Scientist: The target is UPF0125 protein NAL212_1986, from Pseudomonadota: MTAVIQVEIVYALPDIQVLKEMTVPGNCTVGEALALSGFLKQFPEIDPAKNKLGIFGKLVGPHTSLQSRDRIEIYRPLVIDPKEIRRIRAKRSLDSENRKS

The starting nanobody, numbered sequentially along its chain, is: QVQLQESGGGLVQAGGSLRLSCTTSGRTSSIKLLSWFRQAPGEEREFVGAITSGSGSTYYADSVKGRFTISRDNAKNTFYLQMNSLKTEDTAVYYCAAYVPSSYTNRWGTAYWGQGTQVTVSS

Predicted starting complex, target first:
Amino acid sequence: MTAVIQVEIVYALPDIQVLKEMTVPGNCTVGEALALSGFLKQFPEIDPAKNKLGIFGKLVGPHTSLQSRDRIEIYRPLVIDPKEIRRIRAKRSLDSENRKS
Amino acid sequence: QVQLQESGGGLVQAGGSLRLSCTTSGRTSSIKLLSWFRQAPGEEREFVGAITSGSGSTYYADSVKGRFTISRDNAKNTFYLQMNSLKTEDTAVYYCAAYVPSSYTNRWGTAYWGQGTQVTVSS
Repeated sequence: MTAVIQVEIVYALPDIQVLKEMTVPGNCTVGEALALSGFLKQFPEIDPAKNKLGIFGKLVGPHTSLQSRDRIEIYRPLVIDPKEIRRIRAKRSLDSENRKS
Repeated sequence: QVQLQESGGGLVQAGGSLRLSCTTSGRTSSIKLLSWFRQAPGEEREFVGAITSGSGSTYYADSVKGRFTISRDNAKNTFYLQMNSLKTEDTAVYYCAAYVPSSYTNRWGTAYWGQGTQVTVSS
């Protein structure tokens, strides 16, 4: 007999934030939890080619095993790999604040 | 692609028993996890239990542990939820789901859902 764990899933849209707590099997992966949550049915626009996943800000894959109290974060669509997005975000923030002339 | 169909729901008195069936079709050999969920009116869908296709390990929510049992019949592509000692709070639409992992490590698997079967437990 294996234990169950509690995890959270967060999906933030521009106008709304969706948070779901759920019970999953103890060896559940990120992909299994997303599938069992109903999030992919509720939000069919979520796509592994476009949306990256994280746990507490660190990018993870769908086969990553969950631990109790993990929070799965579904990031808004990406067209570039995670390293490029982080760099683009840092540059964009600096450019928007400092490039007015 | 996987298709699922629940059956066996109905009206039963508290303390009674009922067995739900979920028949799977399509690419059933790819299924890794088979699950039961339920949803009562005005509530979110909640996990009931699951069985893994490989090891046959079973998992149950605390609210049903000891009363509900999941089993499979691979020859019939069917898995079951045996519900004993039913309580009025078990009244819900019960859904089965199948999770099929991706063959690619950087892609999500897919969950396929049945349409649901109503279970009503009267006092």

The structures and effects we discuss are a model's predictions, plausible but unconfirmed by measurement.

The first mutant is Y59H, in the binder's CDR2, where the tyrosine rests against target T2 and P25. Does it loosen the binder's hold?

Colleague: Yes, the predicted hold is weaker, so the starting design remains the incumbent. The mutant has no reliable placement on the target. Histidine is smaller and more polar, and may cover the proline less well than tyrosine does.

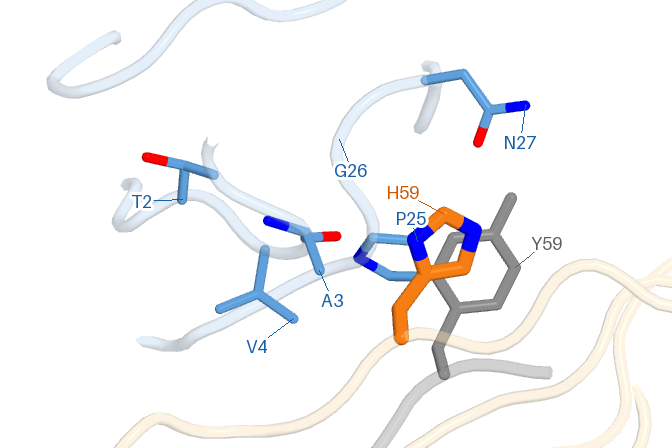
Y59H is shown near target T2, P25 and N27, with the old side chain gray, the new one orange and target residues blue. These views use one predicted model apiece and draw its polar contacts as dashes; the text counts only contacts that most of the models share.

Scientist: Binder N106, in CDR3, makes no consistent contact with the target. What is the expected outcome of N106S?

Colleague: Probably unchanged binding, so the asparagine stays. The serine just grazes target P48. Exchanging small polar side chains at the edge of the interface seems to matter little.

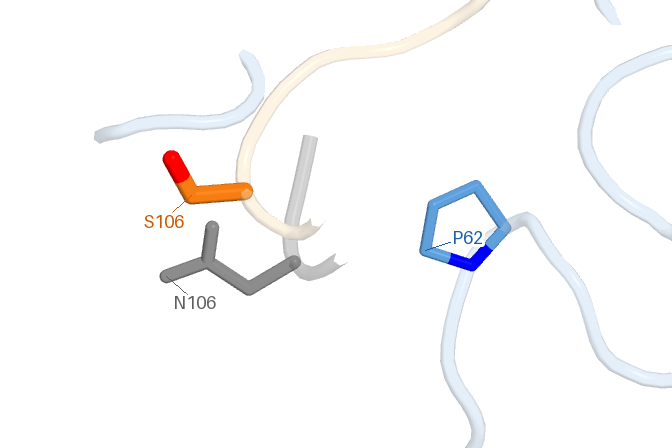
N106S is shown beside target P62.

Scientist: W108, also in CDR3, nestles among target L34, L40, I46, D47, P48, L53 and P62. What's the likely effect of W108S?

Colleague: Likely a large loss in binding, with no dependable bound structure. Tryptophan's broad indole suits that mostly hydrophobic pocket. A small, polar serine would presumably leave most of it empty.

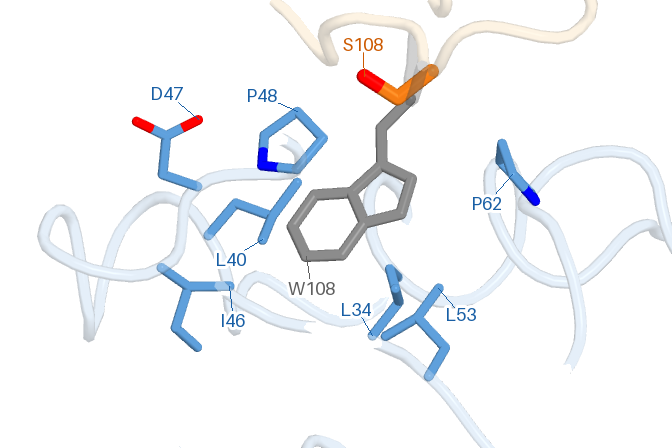
W108S is laid onto the incumbent's pose, among target L34, L40, I46, P48 and L53.

Scientist: T105 in CDR3 only brushes target P62 and H63. Does T105A reduce the hold?

Colleague: No, the predicted hold is about the same, and the incumbent stands. Alanine brushes the same residues, which suggests that threonine's hydroxyl and branching contribute little here.

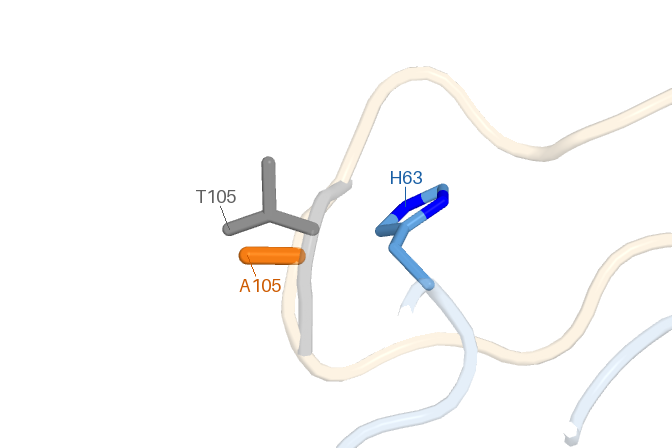
T105A is shown next to target H63.

Scientist: Further along CDR3, A111 sits against target A35. What outcome do you expect from A111V?

Colleague: Probably diminished binding. The new contacts are uncertain, but two alanines can approach very closely, and valine's extra methyl groups may push those surfaces apart.

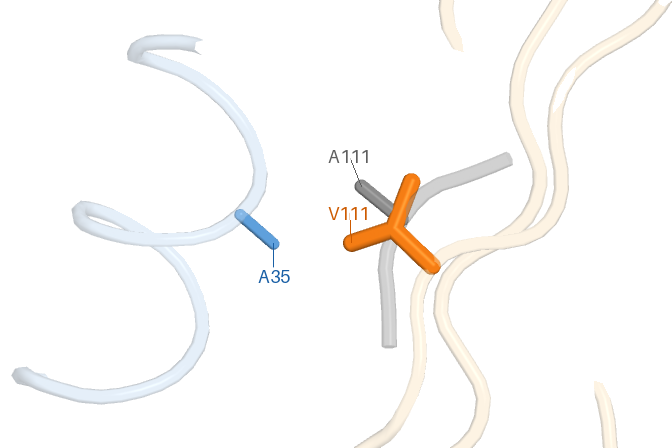
A111V is shown with target A35.

Scientist: Back at the binder tryptophan in the pocket lined by target L34, L40, I46 and L53, what's the likely effect of W108Q?

Colleague: Likely a severe loss in binding, and the model cannot place the mutant with confidence. Glutamine reaches further than serine, but its polar amide is probably a poor substitute for a flat aromatic surface among aliphatic side chains.

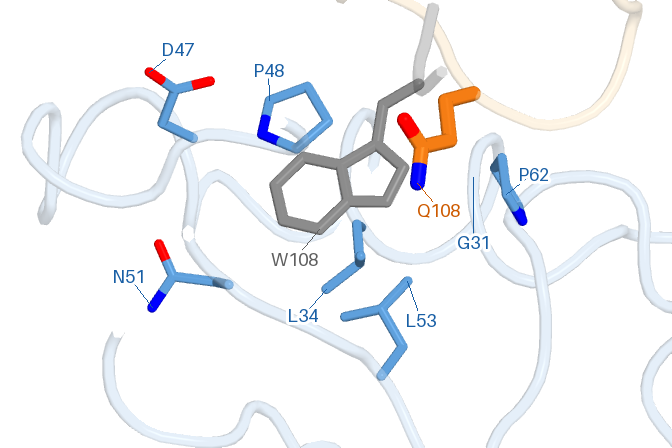
W108Q is overlaid on the incumbent's pose, near target L34, P48, N51 and L53.

Scientist: Y59R replaces the CDR2 ring that lies on target T2 and P25. Does that weaken the hold?

Colleague: Yes, the predicted hold is much weaker, and no clear binding arrangement emerges. A flexible, charged arginine may be unable to reproduce the ring's packing against proline. Together with the histidine result, this suggests that the patch prefers a sizeable, less polar ring.

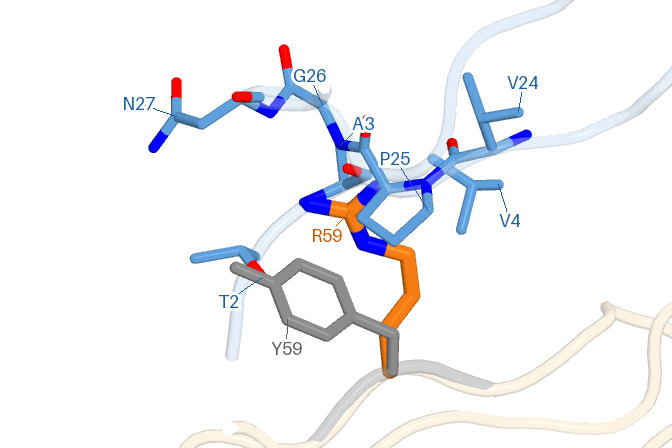
Y59R is superimposed on the incumbent's pose, beside target T2, P25 and N27.

Scientist: Another binder tyrosine, Y99 in CDR3, lies along a target helix at G31, E32 and A35. What is the expected outcome of Y99E?

Colleague: Probably greatly diminished binding. There is no trustworthy structure to inspect, but glutamate would remove the ring and bring a negative charge near target E32. Both could hurt.

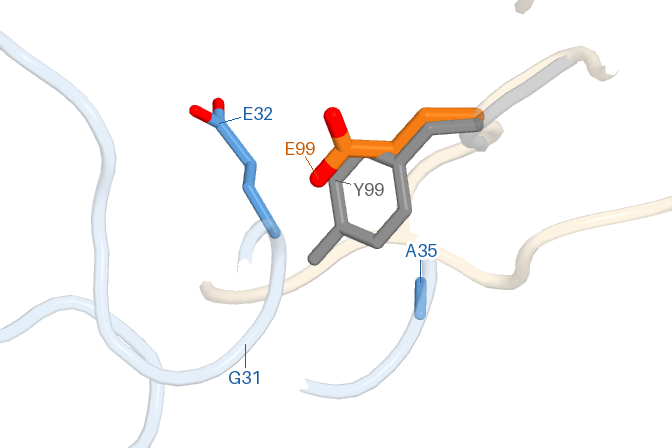
Y99E is laid onto the incumbent's pose, by target G31, E32 and A35.

Scientist: Y99N puts a neutral side chain in place of that same helix-facing ring. What's its likely effect?

Colleague: Likely a large loss in binding too, again with an uncertain pose. Charge repulsion therefore cannot explain both mutants. Target G31 and A35 are small and leave a shallow surface that a ring can cover, so lost packing is the more plausible common cause.

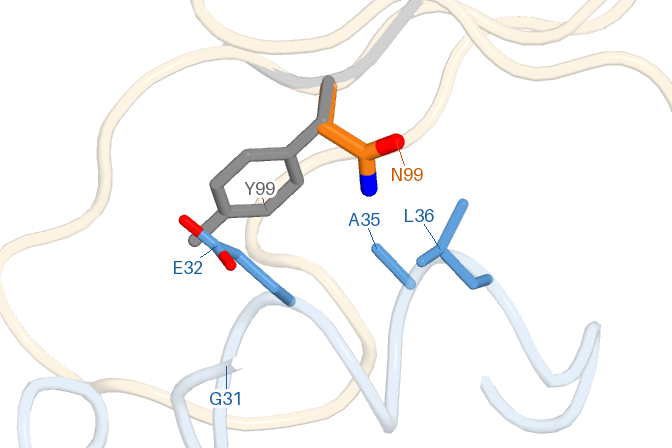
Y99N is overlaid on the incumbent's pose, near target G31, E32, A35 and L36.

Scientist: Binder W108 touches target D47 as well as the hydrophobic pocket lining. Does W108R reduce the hold?

Colleague: Yes, the modelled hold drops sharply, and the mutant finds no convincing placement. Any attraction to target D47 apparently cannot make up for losing the indole and putting a charge among leucines. Neither serine, glutamine nor arginine stands in for this tryptophan.

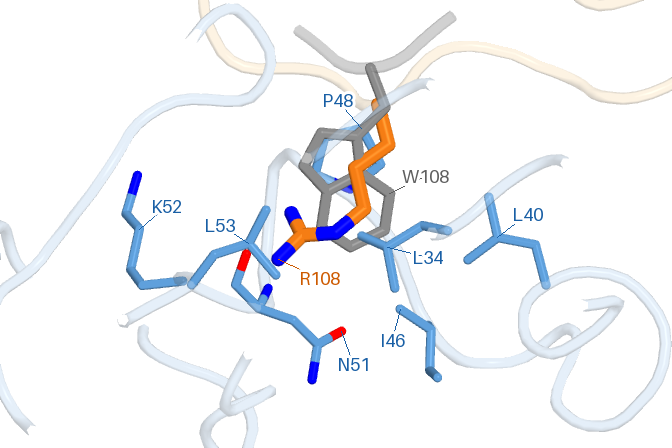
W108R is superimposed on the incumbent's pose, among target L34, L40, I46 and L53.

Scientist: Its CDR3 neighbour R107 makes only glancing contact with target P48 and P62. What should we expect from R107I?

Colleague: Probably much poorer binding, with no well-defined complex. Those light contacts don't explain so large a change. One possibility is that isoleucine, which branches close to the backbone, disturbs the loop shape that presents binder W108.

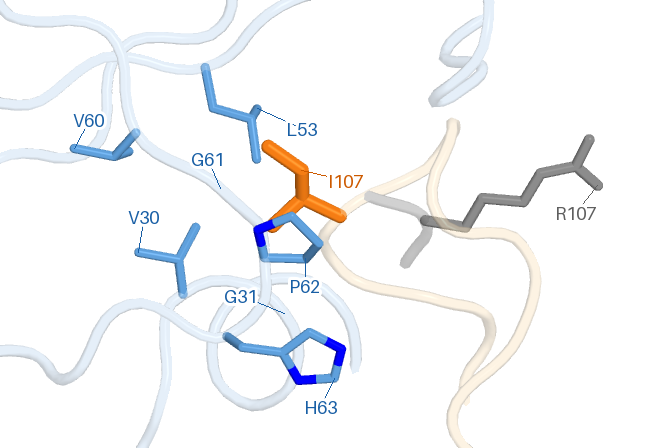
R107I is laid onto the incumbent's pose, near target L53, P62 and H63.

Scientist: And what's the likely effect of R107G, which removes the side chain skimming target P48 and P62 altogether?

Colleague: Likely a large gain in binding, and this mutant becomes the incumbent. The glycine only grazes target P62. Elsewhere, binder T105 gains a backbone hydrogen bond to target H63, while binder W108 loses its contact with target D47. Glycine permits backbone angles that are difficult for arginine and especially isoleucine, so it may let the loop settle better against the target.

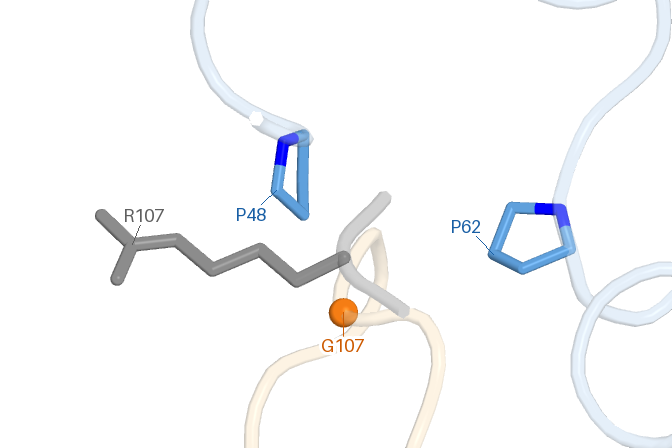
R107G is shown with target P48 and P62.

Scientist: With R107G carried forward, binder A111 rests against target A35 and L36. Does A111L loosen the hold?

Colleague: Yes, the predicted hold is far weaker, and the new contacts cannot be assigned reliably. Leucine matches the hydrophobic character of the patch, but so does valine, and both lose out to alanine. Space is probably the constraint at this spot on the helix.

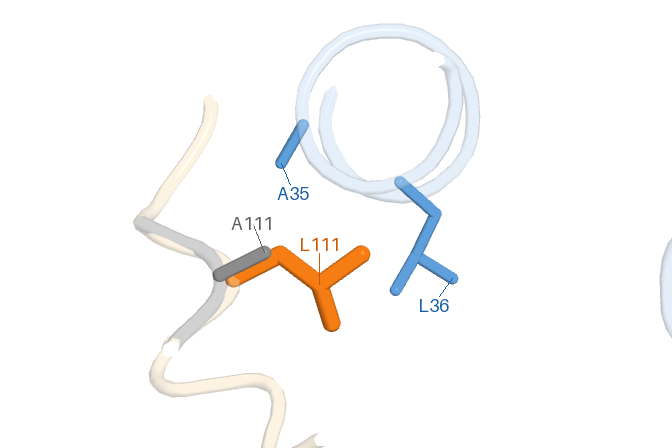
A111L is overlaid on the incumbent's pose, beside target A35 and L36.

Scientist: G109 in CDR3 lightly touches target A35. What is the expected outcome of G109M?

Colleague: Probably a steep fall in binding, without a credible bound pose. Methionine may crowd the target helix, or the loop may need glycine's backbone freedom beside binder W108. This mutant cannot distinguish the two.

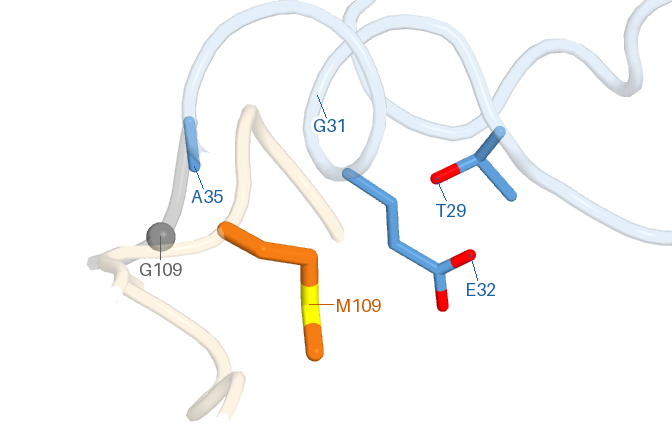
G109M is superimposed on the incumbent's pose, near target T29, G31, E32 and A35.

Scientist: Over in CDR2, T52 has no persistent contact with the target. What's the likely effect of T52R?

Colleague: Likely a gain in binding, so T52R joins R107G in the incumbent. The arginine hydrogen-bonds to both the backbone and side chain of target N27 and forms a salt bridge with target E32. Binder K32, in CDR1, gives up its own packing and salt bridge with that glutamate. Meanwhile, binder L33 comes to rest on target P25, and binder W108 regains target D47.

Arginine's length seems to span a gap that threonine cannot. Since one salt bridge replaces another, the benefit may come mainly from the added hydrogen bonds and packing.

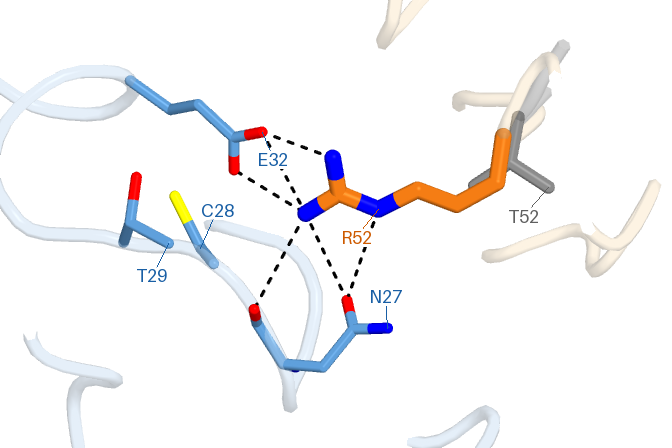
T52R is shown with target N27, C28, T29 and E32.

Scientist: In this incumbent, binder Y99 still covers target G31, E32 and A35. Does Y99F reduce the hold?

Colleague: No, the predicted hold is essentially unaffected, and the tyrosine is kept. Phenylalanine covers the same residues. Set beside the glutamate and asparagine mutants, this suggests that the ring does the work and the hydroxyl is dispensable.

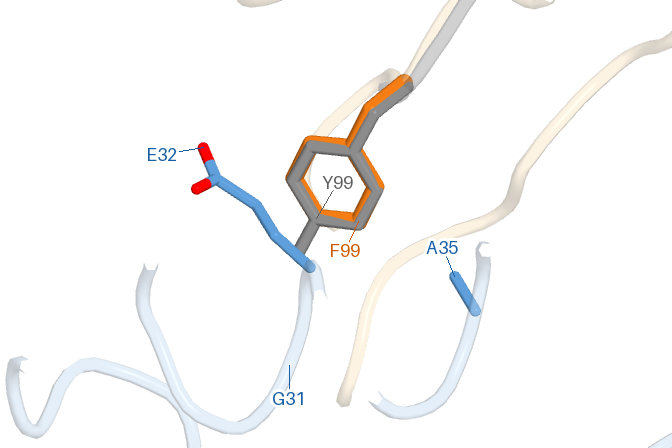
Y99F is shown against target G31, E32 and A35.

Scientist: Binder N106 now skims target P48 and P62. What outcome do you expect from N106L?

Colleague: Probably unchanged binding, so the mutation is not carried forward. Leucine makes the same faint contacts. It presumably buries too little surface on those prolines for its hydrophobicity to help.

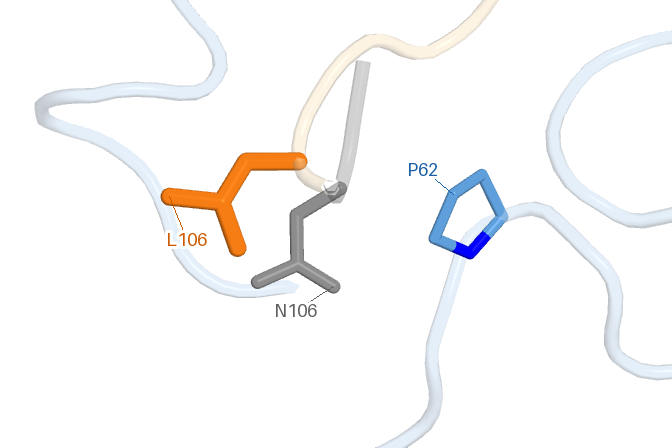
N106L is shown near target P62.

Scientist: What's the likely effect of N106S in this background, where the asparagine lies just within reach of target P48 and P62?

Colleague: Likely no real change, and the incumbent stays. Serine keeps both light contacts. Binder W108 loses its packing against target D47, which suggests that this contact is a minor part of the tryptophan's contribution.

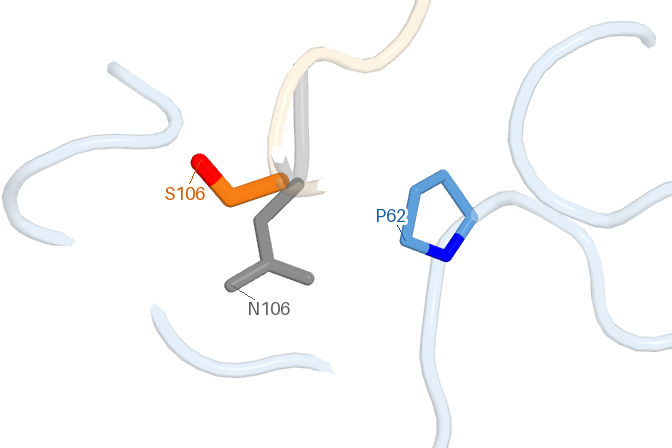
N106S is shown close to target P62.

Scientist: Which design ranks best overall?

Colleague: The one carrying T52R and R107G, which is predicted to bind far better than the start and has a confidently modelled interface: QVQLQESGGGLVQAGGSLRLSCTTSGRTSSIKLLSWFRQAPGEEREFVGAIRSGSGSTYYADSVKGRFTISRDNAKNTFYLQMNSLKTEDTAVYYCAAYVPSSYTNGWGTAYWGQGTQVTVSS

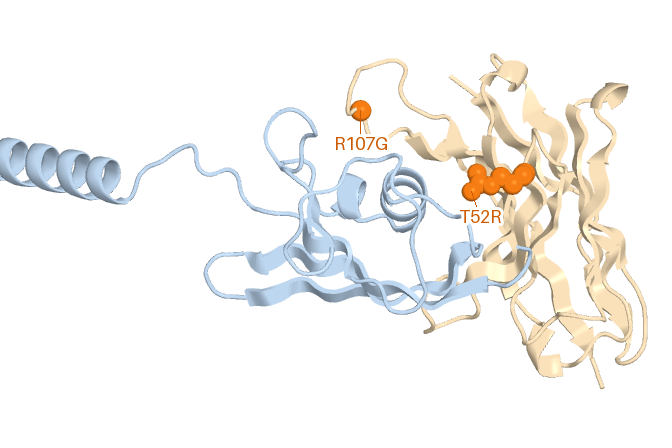
The whole final complex is shown with the target pale blue, the binder pale orange and the T52R and R107G positions as orange spheres.

Scientist: So what does this target want from a binder?

Colleague: The predictions favor tryptophan at binder position 108, filling the pocket formed by target L34, L40, I46, L53 and nearby prolines. They favor an aromatic ring at 99, either tyrosine or phenylalanine, over target G31, E32 and A35. In CDR2, they favor arginine at 52, reaching target N27 and E32, and tyrosine at 59, which lies on target T2 and P25 and, in the final model, hydrogen-bonds to target N27 and the backbone of M1.

Around these, binder F37 and W113 meet target L36, binder F47 meets target T23 and P25, and binder L33 also meets that proline, though no mutant tests their importance.

Small residues matter too: the predictions favor glycine at binder positions 107 and 109 and alanine at 111, while 105 and 106 tolerate the substitutions tried. They argue against adding bulk at 109 or 111, isoleucine at 107, histidine or arginine at 59, and trading the rings at 99 or 108 for polar or charged side chains.